The starting design is a 74-residue minibinder that lays its first strand alongside a strand of its target, a DUF2173 family protein from an unclassified Guyparkeria, while its other strands and final helix cover a neighbouring target helix and loop.

Target sequence: MSDLKTLSSMPGTVAAFQFDEEGRFEDAVITDDVVIDRDTLDLLGHLCVANMAIGAMQARGWEGMSDVKGFYPVQGFTFVGLDWSAVSRGHQGVVLSNDKADFDAAYKALAG

Starting binder sequence: SDDDDDDDSLLEKYPDDPYIIYISPDGNRLVIIFLIDGDDDSGEPSVVVAGVDDDGDVLARYKMPLSLYLKLFL

The predicted pose of the binder on its target:
Amino acid sequence: MSDLKTLSSMPGTVAAFQFDEEGRFEDAVITDDVVIDRDTLDLLGHLCVANMAIGAMQARGWEGMSDVKGFYPVQGFTFVGLDWSAVSRGHQGVVLSNDKADFDAAYKALAG
Amino acid sequence: SDDDDDDDSLLEKYPDDPYIIYISPDGNRLVIIFLIDGDDDSGEPSVVVAGVDDDGDVLARYKMPLSLYLKLFL
Repeated sequence: MSDLKTLSSMPGTVAAFQFDEEGRFEDAVITDDVVIDRDTLDLLGHLCVANMAIGAMQARGWEGMSDVKGFYPVQGFTFVGLDWSAVSRGHQGVVLSNDKADFDAAYKALAG
Repeated sequence: SDDDDDDDSLLEKYPDDPYIIYISPDGNRLVIIFLIDGDDDSGEPSVVVAGVDDDGDVLARYKMPLSLYLKLFL
């Protein structure tokens, strides 16, 4: 599990946050509190846990449809939206502004 | 290798569409899912689901309406 302050120093980071096994908020370093607050990060923590379960189902479904193995299980994900993005691995995540984000670097930094 | 074989660059094909990538533990397999807007504001979105290997090759790709995607995968 990586240091939240180090995660928050990456280019484009709006917040680095940590959640429990159920997605409940535990801690964060918020770089831009106009863009995001703790209530939103609690929601995002729950969404990260839910999305890992959905991703595992999708990876298994993909293997069944394609007959190609090796996609399941899922370790983490990168979500890229229109204006903002999130990268999550384990029980940590980062919210990134698309203008400056380096998604590969962010995923690797979460390698904890 | 011909130009038609170079559609491995999925991110270049859908540069303005939101997507999610699910990453295997060794990082060598990626499932990439794009949400593609319909033809107009009232059109149903589509989903493109692709698997990519450690060489960057697209192993298979499917496009389907969002409603079908939800029934098959969720």

All structures and binding outcomes here are computed, and none has been measured.

Binder residues Tyr19, Ile21 and Ile23 form backbone hydrogen bonds along the target strand from Val80 to Gln75. Binder Tyr22 reaches between that strand and the target helix, whose Gln58, Trp62 and Met65 meet several other binder side chains. Each step edits the best design so far, called the template.

The first step, Y22N, is predicted to diminish binding relative to the template. The binder's tyrosine hydrogen-bonds to target Asn51 and rests against Gly55, Val74 and Phe77. With asparagine, no reliable bound arrangement emerges, probably because a short polar group fills this largely nonpolar site poorly.

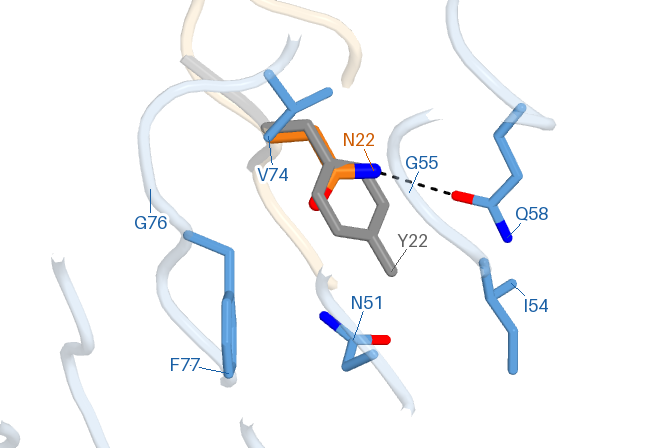
Y22N is shown with the old side chain in gray, the new one in orange, and target residues including Asn51, Val74 and Phe77 in blue. The close-ups each come from a single predicted structure, whose polar contacts are dashed; the text follows the consensus of the predictions, so the two can differ.

Carrying A50L, the binder is expected to attach less firmly. Ala50, on its third strand, only grazes target Trp62, and the leucine variant cannot be placed with confidence. There may be little room here for more than a methyl group.

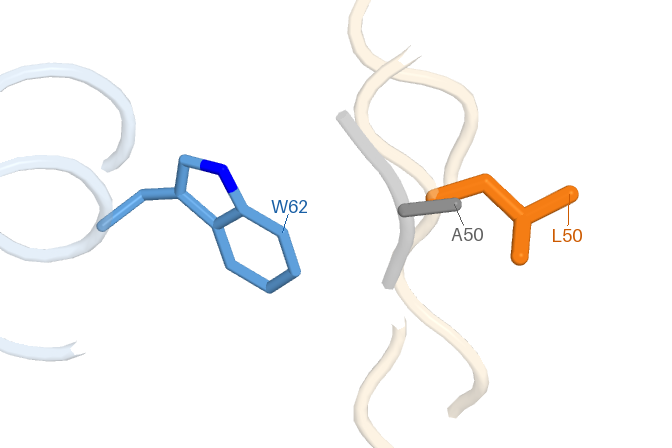
A50L is shown beside target Trp62.

Should R61Y be made, predicted recognition of the target continues essentially unaltered. On the binder's fourth strand, arginine and tyrosine alike only brush target Trp62, so the ring adds no real packing. Binder Pro18 loses contact with target Leu82, and the template stays.

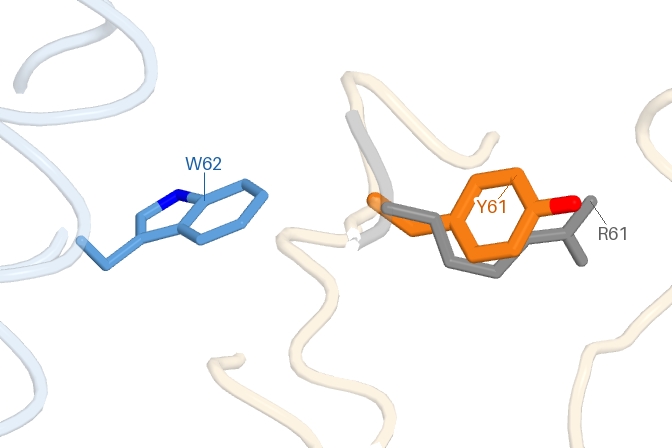
R61Y is shown with target Trp62.

The A50Y variant is modelled to engage the target less strongly than the template does. Alanine's marginal contact with target Trp62 gives way to an uncertain placement of the whole binder, as with leucine, again suggesting crowding.

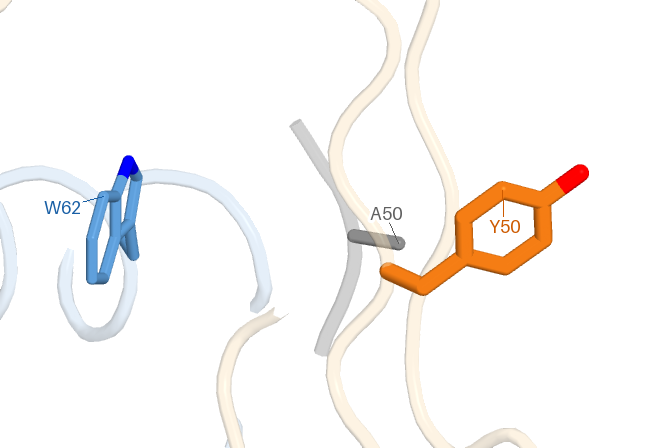
A50Y is shown next to target Trp62.

If Y62N is tested, it is expected to come out about level with the template. Tyr62, on the binder's fourth strand, lies against target Trp62 and Met65, which asparagine hardly reaches. A new hydrogen bond from binder Arg29 to the backbone of target Lys69 may offset the loss. The edit is not kept.

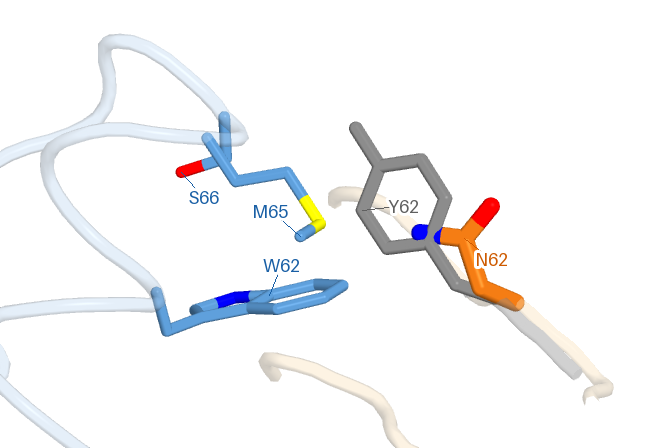
Y62N is shown with target Trp62, Met65 and Ser66.

Judged against the template, Y22Q confers greatly diminished predicted binding. Where tyrosine bridges target Asn51 and the nonpolar Val74 and Phe77, glutamine yields no dependable complex. An amide can form hydrogen bonds, but apparently cannot replace the ring's hydrophobic body.

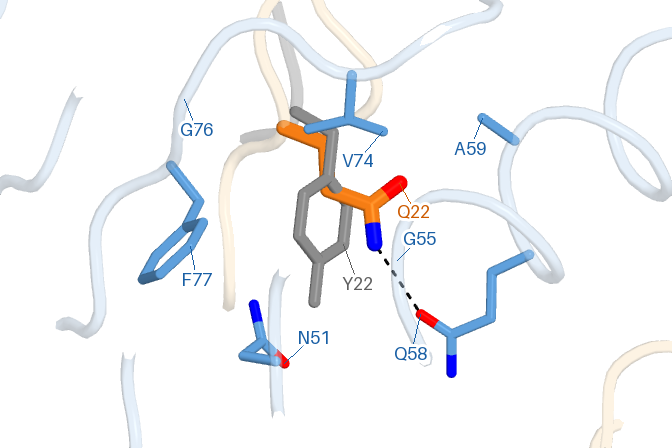
Y22Q is shown among target residues including Asn51, Gly55 and Phe77.

With Y22L, the binder is predicted to attach about as firmly as before. Leucine gives up target Asn51 and Phe77 but retains Gly55 and Val74. Elsewhere, binder Ile23 gains packing with target Gly76 and Phe77, and binder Ser24 with target Phe71, while binder Pro18 leaves target Leu82. Hydrophobic bulk, helped by these adjustments, seems sufficient, though the template keeps tyrosine.

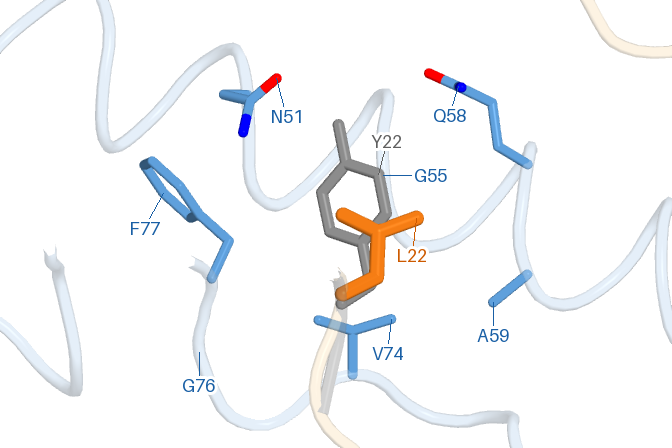
Y22L is shown among target residues including Gly55, Val74 and Phe77.

Should I23T be made, recognition is predicted to improve. Both residues pair the binder's first strand with the backbone of target Gln75 and Gly76, and both lean on target Tyr107, so the contacts do not explain the gain. Threonine keeps the branched shape that suits strands while being smaller and more polar, which may help. I23T enters the template.

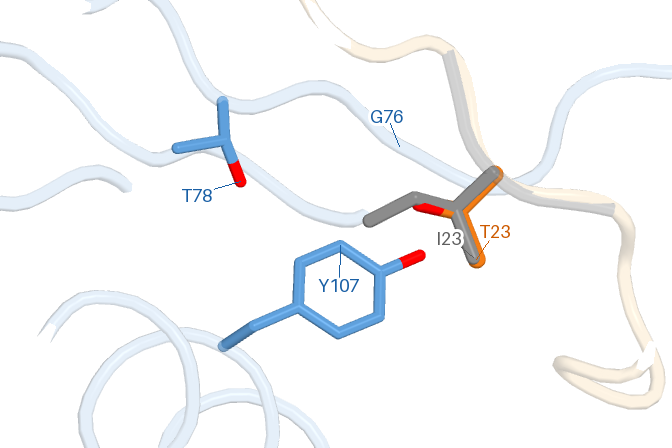
I23T is shown with target Gly76, Thr78 and Tyr107.

The T23M variant engages the target far less strongly than the new template in the prediction. The same backbone bonds and contact with target Tyr107 persist, leaving the cause unclear. A long, flexible side chain may support this strand less well than a compact, branched one, and threonine stays.

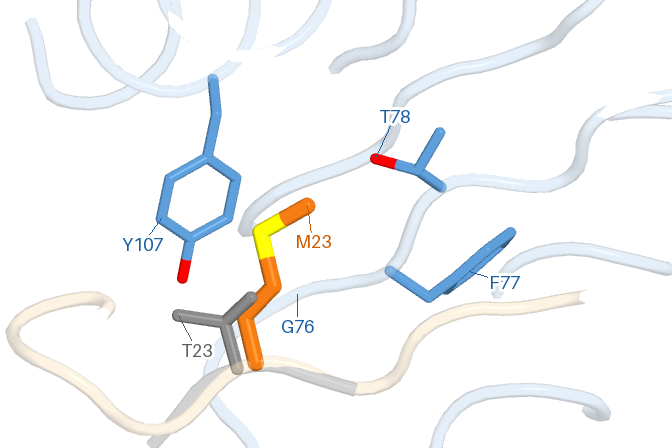
T23M is shown with target Gly76, Phe77, Thr78 and Tyr107.

If A50V is tested, it is expected to fall behind the template. Valine, like alanine, only skims target Trp62. Binder Val31 loses target Ala59, although binder Arg29 gains a hydrogen bond to the target's Lys69 backbone and binder Leu59 meets target Val68. All three larger replacements for alanine fare worse, consistent with limited space.

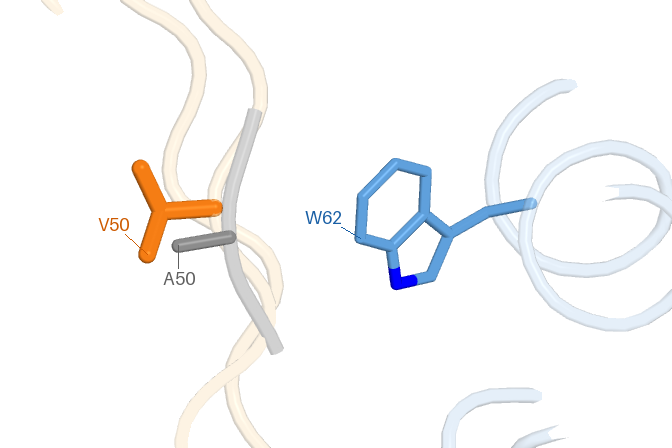
A50V is shown alongside target Trp62.

Compared with the template, I21V confers no appreciable change in predicted binding. This first-strand position holds target Thr78 through a backbone hydrogen bond, which valine preserves. Isoleucine's extra carbon appears dispensable, but the edit is not carried forward.

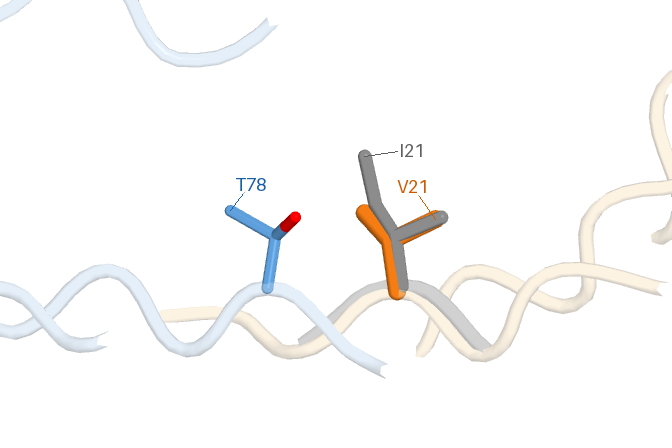
I21V is shown beside target Thr78.

Carrying R61E, the binder is expected to attach more firmly. Glutamate has only the same glancing contact with target Trp62 as arginine. Binder Tyr22 trades a hydrogen bond to target Gln58 for packing against it, and binder Pro25 stops packing against target Gln75. These shifts offer no clear explanation. Since neutral tyrosine makes little difference here, the negative charge itself may matter. R61E joins I23T in the template.

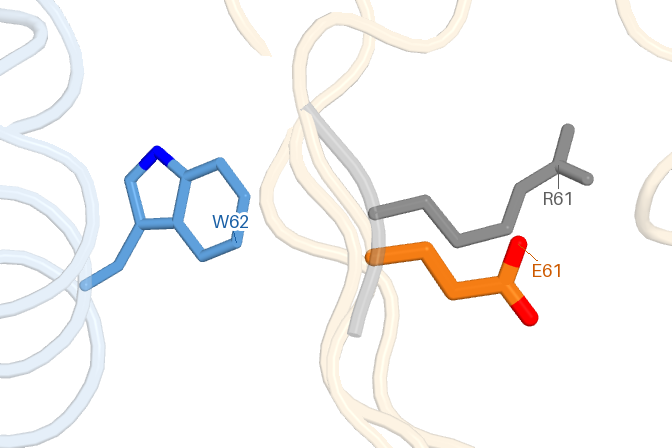
R61E is shown with target Trp62.

Should Y22F be made, modelled recognition deteriorates. The ring still meets target Gly55, Val74 and Phe77, but loses its hydrogen bond to Asn51 and its packing with Asn51 and Gln58, while binder Pro25 regains target Gln75. The hydroxyl seems useful when a ring occupies this site. It is not indispensable, since leucine manages without it on an earlier template, perhaps by settling differently.

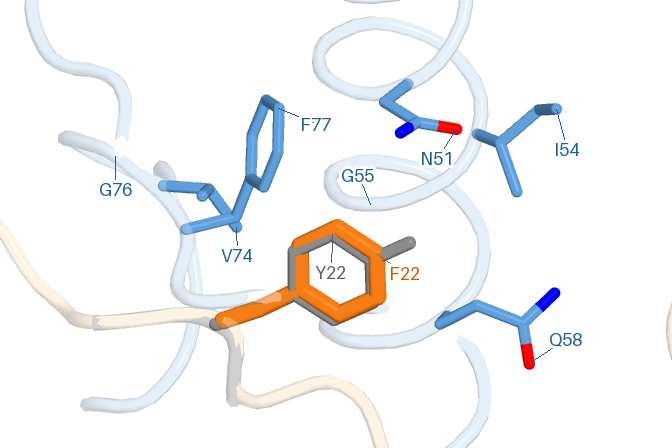
Y22F is shown among target residues including Asn51, Gln58 and Phe77.

The F34W variant is computed to engage the target much less strongly than the template. Phe34, on the binder's second strand, has no consistent contact with the target, yet tryptophan leaves the complex without a trustworthy arrangement. The larger ring may disturb the binder's own fold.

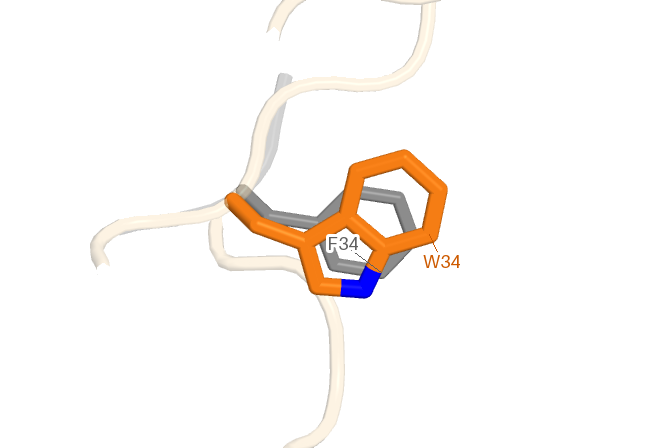
F34W is shown with no target residue near enough to draw.

If I21F is tested, it is predicted to trail the template. The backbone bond to target Thr78 remains and the ring adds packing on that residue, while binder Pro18 loses target Gly81. Given that valine is tolerated, this position may prefer a compact, branched side chain to an aromatic one.

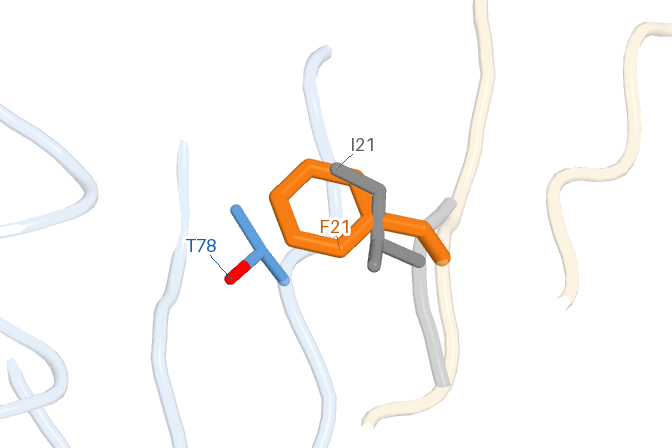
I21F is shown next to target Thr78.

Judged against the template, Y19N confers improved predicted binding. At the start of the binder's first strand, asparagine keeps tyrosine's backbone bond and packing with target Val80. Farther along, binder Ser24 and Asn28 gain hydrogen bonds to the backbone of target Gly70, and binder Pro25 exchanges its backbone bond to target Gln75 for packing. Binder Pro18 and Tyr22 lose contact with target Gly81 and Gln58, respectively. Removing the ring may let the binder settle better against the target loop, and the edit is kept.

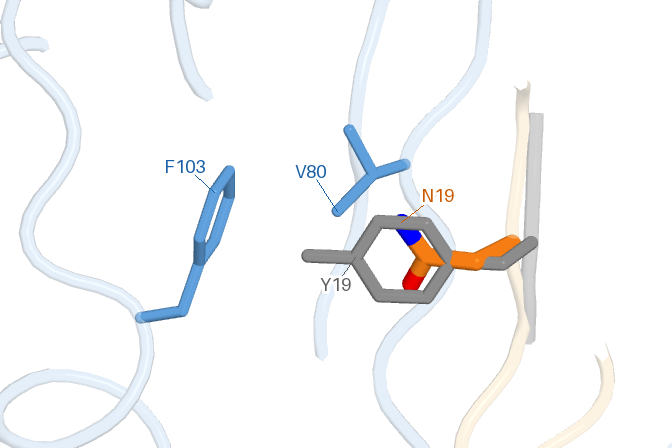
Y19N is shown with target Val80 and Phe103.

The best design overall is Y19N/I23T/R61E, which has a confidently modelled interface and is predicted to bind far better than the starting design.

Final binder sequence: SDDDDDDDSLLEKYPDDPNIIYTSPDGNRLVIIFLIDGDDDSGEPSVVVAGVDDDGDVLAEYKMPLSLYLKLFL

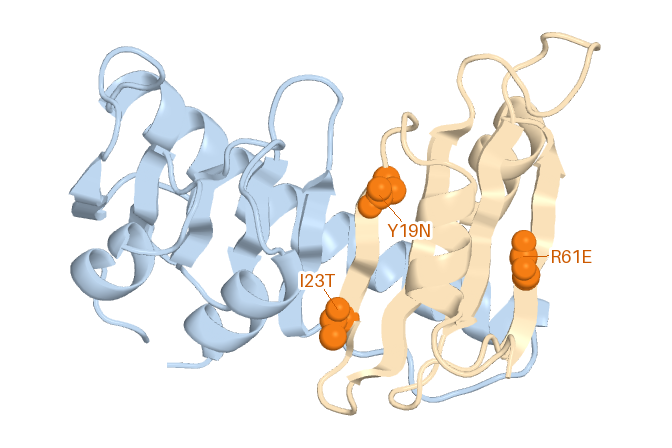
The final complex is shown with the target in pale blue, the binder in pale orange and the side chains of Y19N/I23T/R61E as orange spheres.

For this target, the predictions favor a binder strand that pairs through positions 19, 21 and 23 with the target backbone from Val80 to Gln75. Modest side chains suit these positions: asparagine at 19, isoleucine or valine at 21, and threonine at 23. Binder position 22 needs hydrophobic bulk against target Gly55 and Val74, supplied by leucine or by tyrosine, which also bonds to target Asn51.

Around that strand in the final model, binder Ser24 and Asn28 hold the target loop at Gly70, and binder Tyr69 hydrogen-bonds to target Gln58. The binder's nonpolar Leu30, Val49, Ala60 and Phe73 surround target Trp62, although none of these supporting positions is tested by an edit. At the margin, the predictions favor alanine at binder position 50 and glutamate at 61. They disfavor amides or phenylalanine at 22, methionine at 23, and added bulk at 21, 34 or 50.